# Reading a nanobody's interface with ClpS

How do you grip a surface that is oily in one place, polar in the next and charged at the edges? That is the problem at this largely helical site on ClpS, the bacterial adapter protein of the ATP-dependent Clp protease. Our binder, a nanobody, has to cover the hydrocarbon while giving nearby polar groups something in return for the water they lose.

The target: MAQKHEHDTSVITESAPKQKLKKPPLYKVLLHNDNYTTREFVVAVLKEVFHKSETDAVQIMLHVHYNGVGVAGVYTYDVAETKIQTVEAAAQENDMPLRLSMEPEEG

The starting nanobody: EVQLVESGGGQVETGGSLRLSCQASGSISSIDVVAWFRQRPGKEREFVATIEIKDGSTTYGSSVKGRFTISRDNAKSTVYLQMNSLKPEDTAVYYCYAFRRRSDSWGQGTQVTVSS

This is the structural model for those sequences.
């Protein structure tokens, strides 16, 4: 099933929904290659923020380096946004120009 | 696709040395990076070292930096891992890994055992 957008603001109803759970839309978090961010920093971010194993973190880092972009993980919108903010704050603190973005998983 | 064969593993005493080899099928020049990983007993596989085949640039995991050296011999389509000052903590199965932009490959692994 494709991701579904959360419904708009509507009357907050007292009636309990009897229906099946809606699956929220998912977003890929993307890492972008640059010539200045160190490989060690990218691996550390993938392990600490995206909870990748060291093996997966190295594989993703290589993919980003050689292909220009790679997927760090797939999350709901709010989780993806928070992870991007966390990484960009860490990158700024360490003087790394690392940039992230997000896009719908289907897209 | 690339096939990788590791060799050179074995048993060695603490403080000793071993050299692992990773031989790639065909020409190694089609590979962007060769890496070594290891899996210690009861642990997840962890990074050891990389070498870029084109220019020879290397990186190392913090636990092995200064003791291990990765190198290449392009004429033999082989990458080496020289392991010096070995410790019991280095006991693991060591895996060779080759990265290409469209594919990657793992070897079958070679056992290294460092006795106290």
């Amino acid at each position: 099933m494709a991701q579904k957008h959360e419904h708009d603001t509507s009357v907050i109803t007292e009636s309990a929904p009897k229906q099946k759970l809606k699956k929220p839309p998912l977003y890929k978090v993307l890492l972008h290659n640059d010539n200045y961010t160190t490989r060690e920093f990218v691996v550390a971010v993938l392990k600490e923020v995206f909870h990748k194993s060291e093996t997966d973190a190295v594989q993703i880092m290589l993919h980003v380096h050689y292909n220009g972009v790679g997927v760090a993980g797939v999350y709901t919108y709010d989780v993806a946004e928070t992870k991007i903010q966390t990484v960009e704050a860490a990158a700024q603190e360490n003087d790394m120009p690392l940039r992230l973005s997000m896009e719908p998983e289907e897209g | 696709e690339v096939q990788l064969v590791e060799s050179g593993g074995g048993q060695v005493e603490t403080g000793g040395s071993l050299r692992l080899s990773c031989q790639a099928s065909g020409s190694i020049s089609s590979i962007d990076v060769v890496a070594w990983f290891r899996q210690r007993p009861g642990k997840e596989r962890e990074f050891v070292a990389t070498i870029e085949i084109k220019d020879g640039s290397t990186t190392y995991g913090s636990s092995v930096k200064g003791r291990f050296t990765i190198s290449r011999d392009n004429a033999k389509s082989t990458v080496y891992l020289q392991m010096n000052s070995l410790k019991p903590e280095d006991t693991a199965v060591y895996y060779c890994y080759a990265f290409r932009r469209r594919s990657d490959s793992w070897g079958q692994g070679t056992q290294v055992t460092v006795s106290s």

All the structures and binding effects you will meet here are computed predictions, not measurements. Numbering runs sequentially along each chain, without an antibody scheme.

At the outset, the binder's framework residues F37, F47 and W106 rest on the target's E54, T55 and V58 patch. CDR1 and CDR3 cover the target's stretch from Q59 to N67, and CDR2 reaches its R39. Mutations are always in the binder, and we compare each mutant with the parent, meaning the best design so far.

## 1. E52K and Y97P

The E52K and Y97P mutations are predicted to compromise affinity severely. In the parent, E52 of CDR2 forms a salt bridge with target R39 and a hydrogen bond to target Y66, while Y97 of CDR3 lies against target Q59. The mutant has no reliable pose. Lysine may repel the arginine, and proline may distort the backbone.

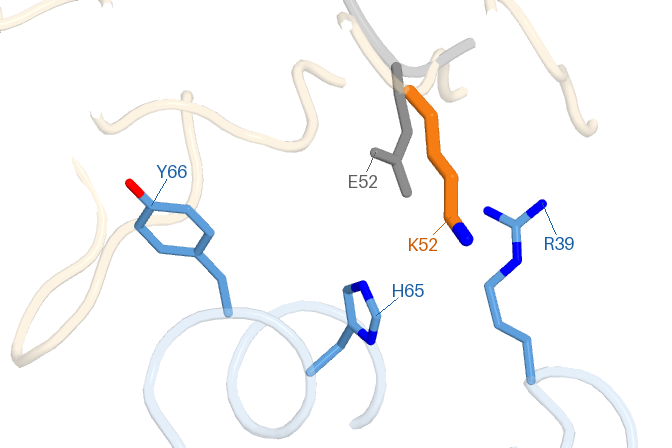
E52K near target R39, H65 and Y66, with the old side chain gray, the new one orange and target residues blue. Here and below, any dashes link polar atoms that lie close in one sampled model; the discussion ignores those that don't recur across predictions.

## 2. Y97I and F99L

When Y97I and F99L are introduced, the modelled complex is much weaker. Binder F99, also in CDR3, normally covers the target's L62, H63 and Y66. Both replacements are hydrophobic, yet no convincing pose emerges, which suggests that greasiness alone cannot stand in for this pair of rings.

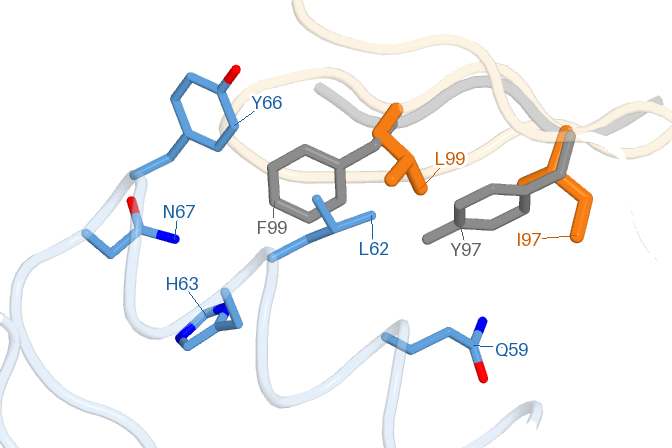
F99L and Y97I, overlaid on the parent's pose, beside target Q59, L62, H63, Y66 and N67.

## 3. T50S and Y97L

For this binder, T50S with Y97L greatly hinders predicted binding, and the pose is again uncertain. T50, in CDR2, only grazes target R39, so removing the tyrosine from target Q59 looks the likelier cause, though we cannot separate the two.

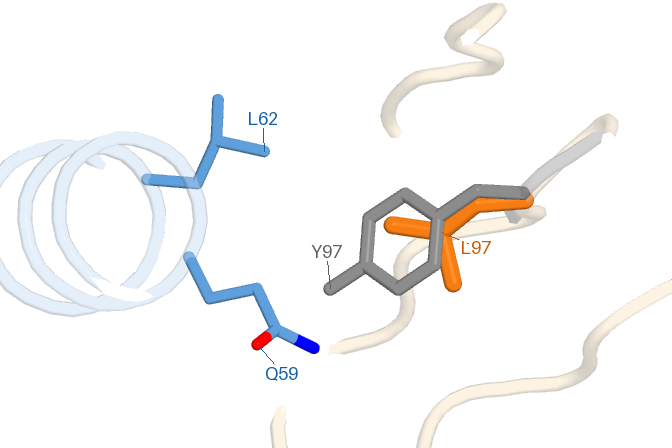
Y97L, overlaid on the parent's pose, beside target Q59 and L62.

## 4. D32I and R101L

Put simply, D32I and R101L are predicted to make this binder stick less tightly. In CDR1, isoleucine leans on target Y66 as aspartate did. In CDR3, the arginine lay along target Y66 and N67 and hydrogen-bonded to the Y66 backbone. Leucine has no side-chain donor and hardly reaches either, which may explain the loss.

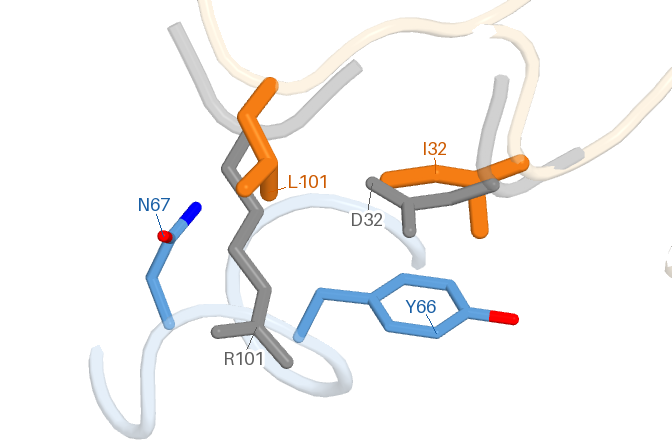
R101L and D32I beside target Y66 and N67.

## 5. D32N and K54A

The D32N and K54A mutations sharply compromise computed affinity, leaving no dependable pose. Asparagine keeps roughly the shape of the aspartate that touched target Y66, and binder K54, in CDR2, had no lasting contact with the target. The contacts don't explain so large an effect.

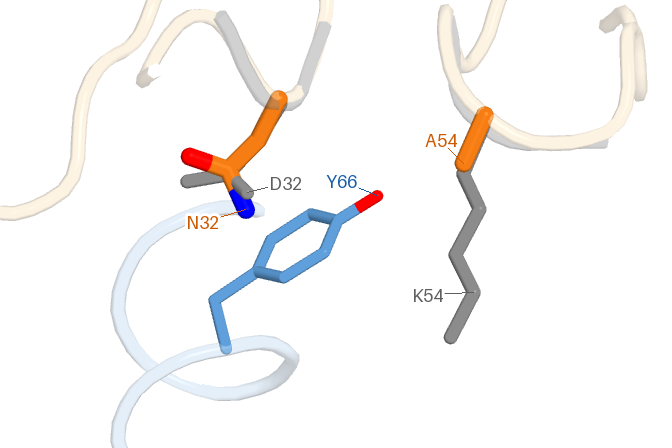
D32N and K54A, overlaid on the parent's pose, with target Y66.

## 6. T50Y

When T50Y is introduced, the predicted complex is much tighter. Where threonine scarcely reached target R39, tyrosine hydrogen-bonds to it and also packs against target M61. Elsewhere, the backbone of binder R101 gains a hydrogen bond to target N67. This single mutation probably works by bridging a gap with a side chain that can accept the arginine's hydrogen bond. It becomes the parent.

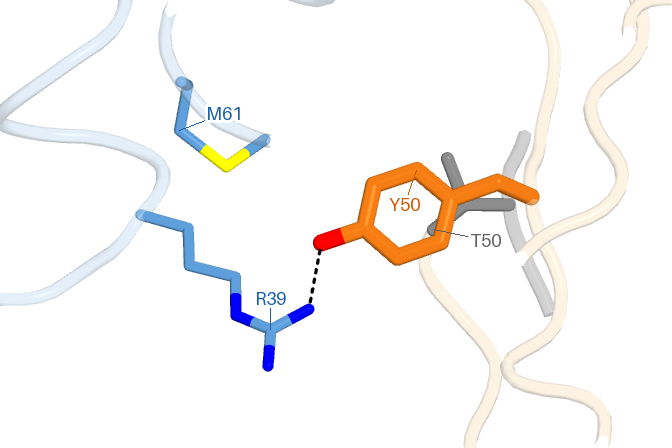
T50Y beside target R39 and M61.

## 7. D32E and F99W

For this binder, D32E with F99W is expected to hinder binding. Glutamate still touches target Y66, and tryptophan covers the same L62, H63 and Y66 as phenylalanine. Binder Y97 gains a hydrogen bond to target Q59, but R101 loses its backbone bond to target N67. Perhaps the larger ring nudges CDR3 aside.

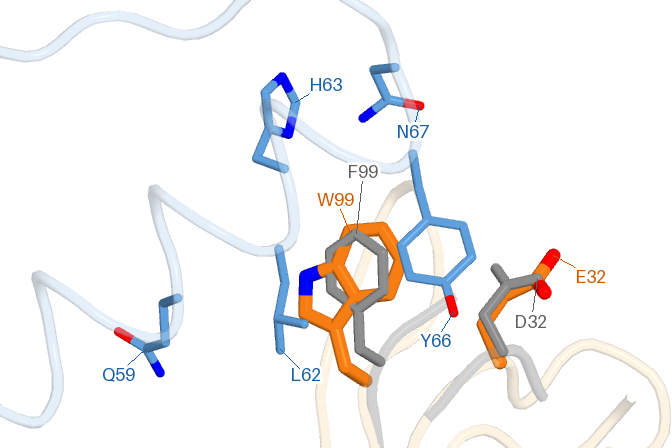
F99W and D32E beside target Q59, L62, H63, Y66 and N67.

## 8. D55S and F99V

With D55S and F99V, this binder should stick far less tightly. Binder position 55, in CDR2, has no stable contact before or after. Valine at 99 gives up target L62 and H63 and only brushes Y66 and N67.

The interface rearranges: binder R45 and E46 meet target T55, D104 switches from target Q59 to H63, and the backbone bonds from F47 to target E54 and from R101 to target N67 disappear. Valine seems too small to hold the arrangement.

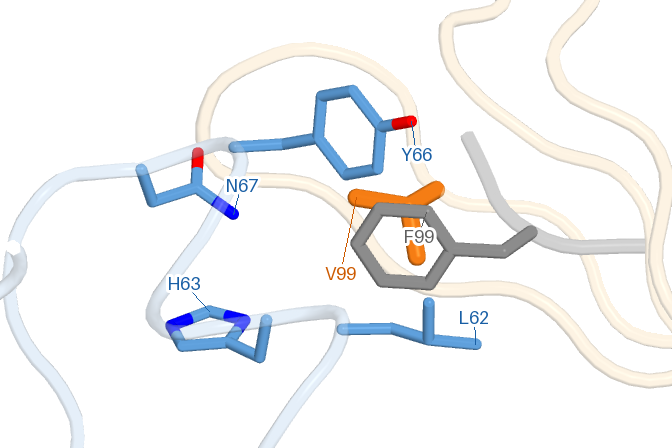
F99V beside target L62, H63, Y66 and N67.

## 9. D32Y and Y50D

The D32Y and Y50D mutations boost predicted affinity. Tyrosine at 32 keeps the contact with target Y66, now offering an aromatic surface. Aspartate at 50 trades the hydrogen bond to target R39 and the packing on M61 for a salt bridge with R39. Binder E52 gives up its own bridge to that arginine, while binder T59 comes to rest against it.

Either charge pairing or aromatic packing could supply the gain. Both mutations go forward in the new parent.

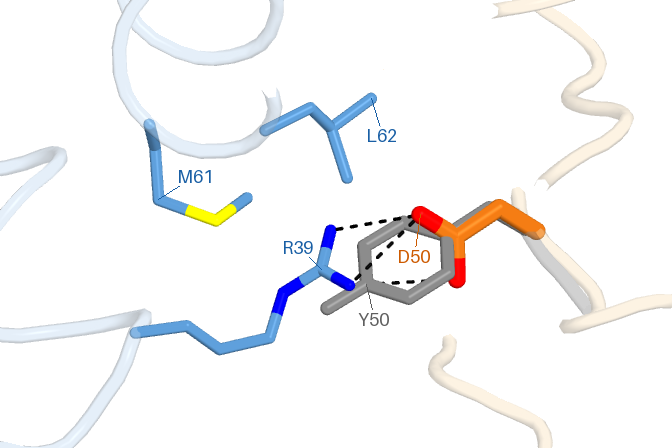
Y50D beside target R39, M61 and L62.

## 10. V33N and Y97M

When V33N and Y97M are introduced, the computed complex is much weaker. Yet the partners are unchanged: position 33, in CDR1, still meets target L62 and Y66, and 97 still meets target Q59. The cost may lie in placing a polar amide against leucine, or in swapping a rigid ring for a flexible chain.

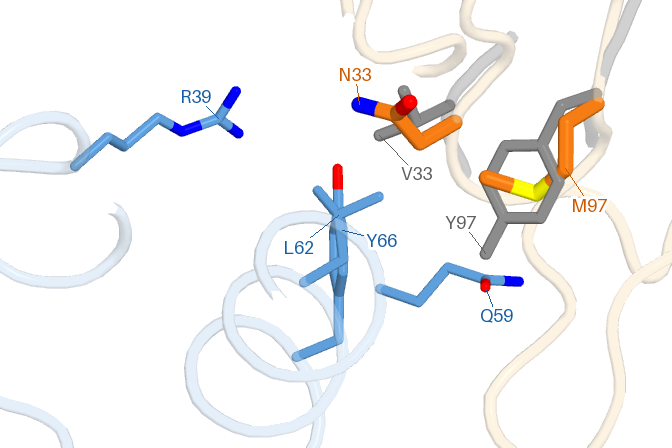
V33N and Y97M beside target R39, Q59, L62 and Y66.

## 11. V33Y and D104S

For this binder, V33Y with D104S strongly hinders modelled binding. Tyrosine at 33 keeps target L62 but loses Y66, and serine at 104, in CDR3, drops the hydrogen bond to target Q59.

Binder R45 now touches target T55, Y97 touches L62, and E52 bridges to R39 again. Meanwhile binder F47 leaves target V58, T59 leaves R39, and R101 loses its bond to the Y66 backbone. Such widespread shifting could reflect crowding at 33, a missing anchor at 104, or both.

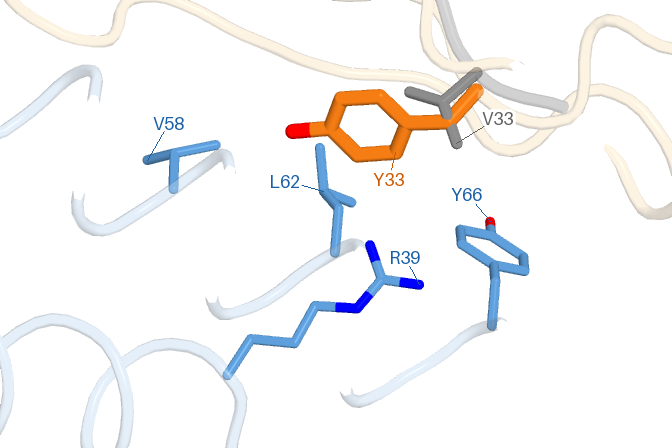
V33Y beside target R39, V58, L62 and Y66.

## 12. R101Y

Put simply, R101Y makes this binder stick less tightly in the prediction. The parent's arginine hydrogen-bonds to the target's Y66 backbone and to N67. Tyrosine packs on N67 and preserves the bond made by its own backbone, but loses the side-chain bonds. Packing apparently does not repay them.

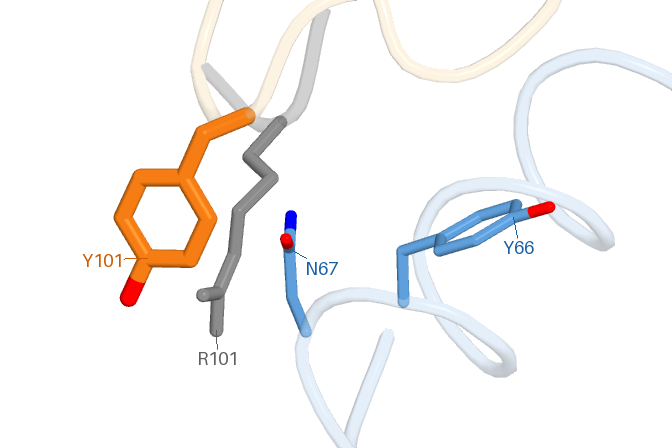
R101Y beside target Y66 and N67.

## 13. E52Y and D104Q

The E52Y and D104Q mutations compromise expected affinity. Tyrosine at 52 exchanges the hydrogen bond to target Y66 for one to R39, and packs on L62 and Y66. Glutamine at 104 keeps the bond to target Q59 and adds packing. These contacts don't account for the decline, though both mutations remove a negative charge.

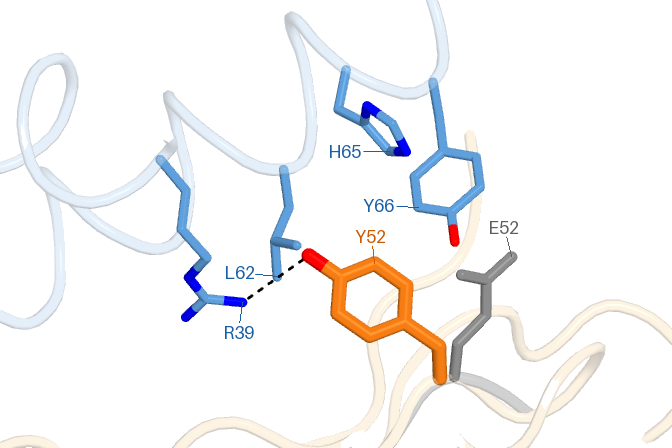
E52Y beside target R39, L62, H65 and Y66.

## 14. D50T and D104K

When D50T and D104K are introduced, the predicted complex is far weaker. Threonine at 50 once more falls short of target R39, and binder E52 resumes the salt bridge. Lysine at 104 still hydrogen-bonds to target Q59. A bridge from 52 may be a poor substitute for one from 50, although the charge reversal at 104 could also contribute.

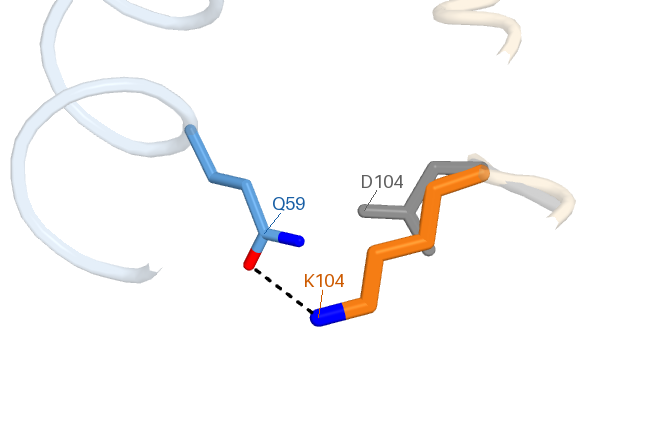
D104K beside target Q59.

## 15. F99T and R101I

For this binder, F99T with R101I badly hinders computed binding, and no trustworthy pose remains. Short, branched side chains replace both the ring on target L62, H63 and Y66 and the arginine that bonds to Y66 and N67. CDR3 presumably loses much of its hold.

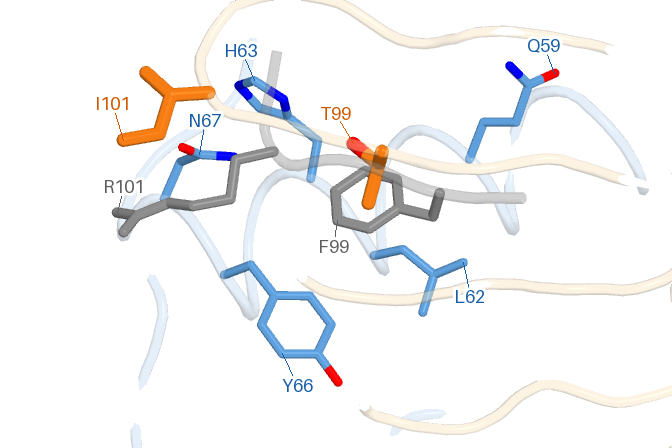
F99T and R101I beside target Q59, L62, H63, Y66 and N67.

## 16. R101F

R101F is predicted to make this binder stick much less tightly. Phenylalanine rests on target N67 with none of the arginine's hydrogen bonds, even the one from its backbone, and binder V33 slips off target L62. That it fares worse than tyrosine fits the idea that this position needs polar interactions.

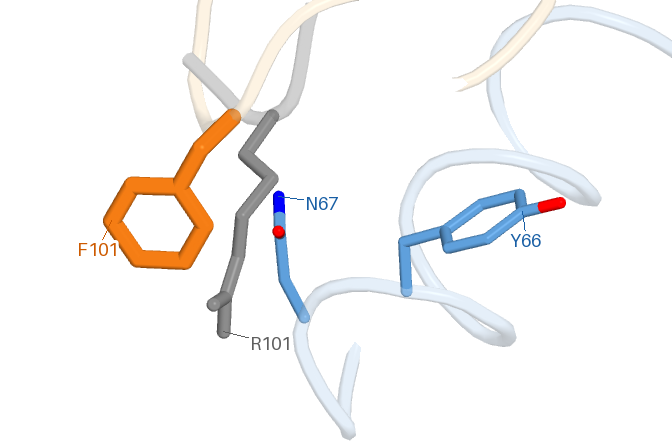
R101F beside target Y66 and N67.

## 17. D50E and Y97P

The D50E and Y97P mutations heavily compromise predicted affinity, with no credible pose. Glutamate keeps the charge that paired with target R39, though on a longer arm. Proline removes the ring from target Q59 and constrains the backbone, so we cannot judge glutamate on its own.

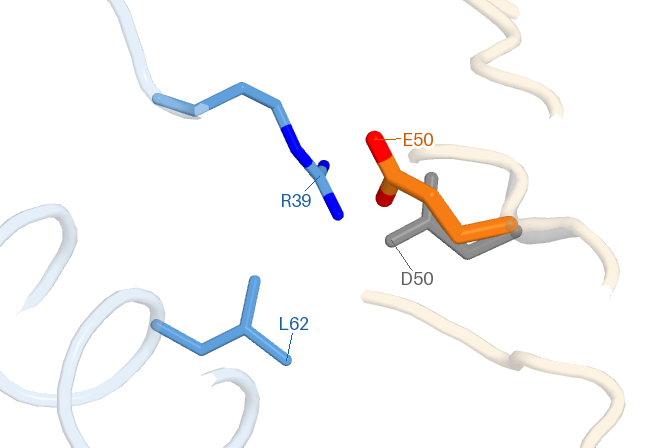
D50E, overlaid on the parent's pose, beside target R39 and L62.

## 18. Y97N

When Y97N is introduced, the modelled complex is much weaker. Asparagine hardly reaches target Q59, against which the tyrosine packed. Here position 97 changes alone, and with the earlier replacements it suggests a need for the ring's reach and flat face, and perhaps its support of CDR3.

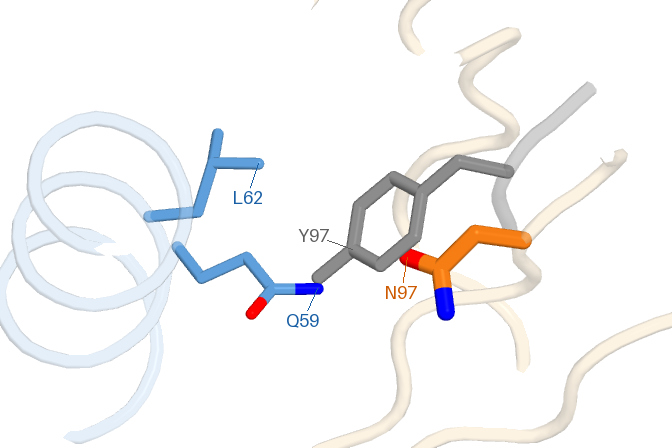
Y97N beside target Q59 and L62.

## 19. D50T and F99L

For this binder, D50T with F99L is expected to hinder binding greatly, and the pose cannot be placed with confidence. Threonine removes the charge facing target R39, while leucine shrinks the cover over target L62, H63 and Y66. Both losses plausibly matter.

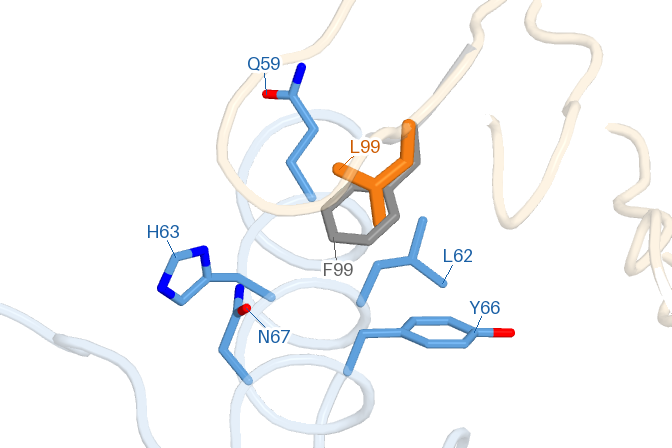
F99L, overlaid on the parent's pose, beside target Q59, L62, H63, Y66 and N67.

## What ClpS asks of a binder

The best design is mutant 9, which differs from the start by D32Y and T50D. It is predicted to bind far better than the starting nanobody, with a confidently modelled interface.

Its sequence: EVQLVESGGGQVETGGSLRLSCQASGSISSIYVVAWFRQRPGKEREFVADIEIKDGSTTYGSSVKGRFTISRDNAKSTVYLQMNSLKPEDTAVYYCYAFRRRSDSWGQGTQVTVSS

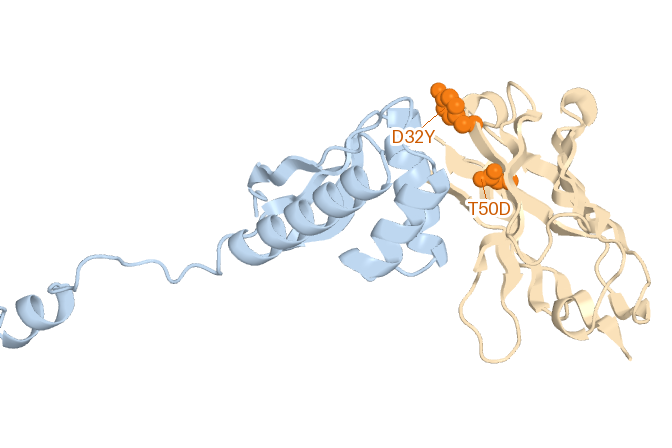
The final complex, with the target pale blue, the binder pale orange and side chains that differ from the start as orange spheres.

The predictions favor a side chain at binder position 50 that reaches and bonds to target R39: tyrosine, or aspartate in the company of Y32. Over target L62, H63 and Y66 they favor phenylalanine at 99, with compact, nonpolar V33 alongside, although neither position was changed alone. Single mutations give firmer support to tyrosine at 97, against target Q59, and arginine at 101, bonding to target N67 and the Y66 backbone.

The best design also keeps acidic E52 and D104 as hydrogen-bond partners for target Y66 and Q59. Its framework, never varied, holds the target's E54, T55 and V58 patch through F37, E44, F47 and W106.

What the predictions disfavor is shrinking the CDR3 aromatics, putting a ring or a hydrocarbon in place of R101, or leaving position 50 short of target R39. Hydrophobicity alone does not appear to be enough here: each side chain needs the reach, shape and polarity to suit the patch it faces.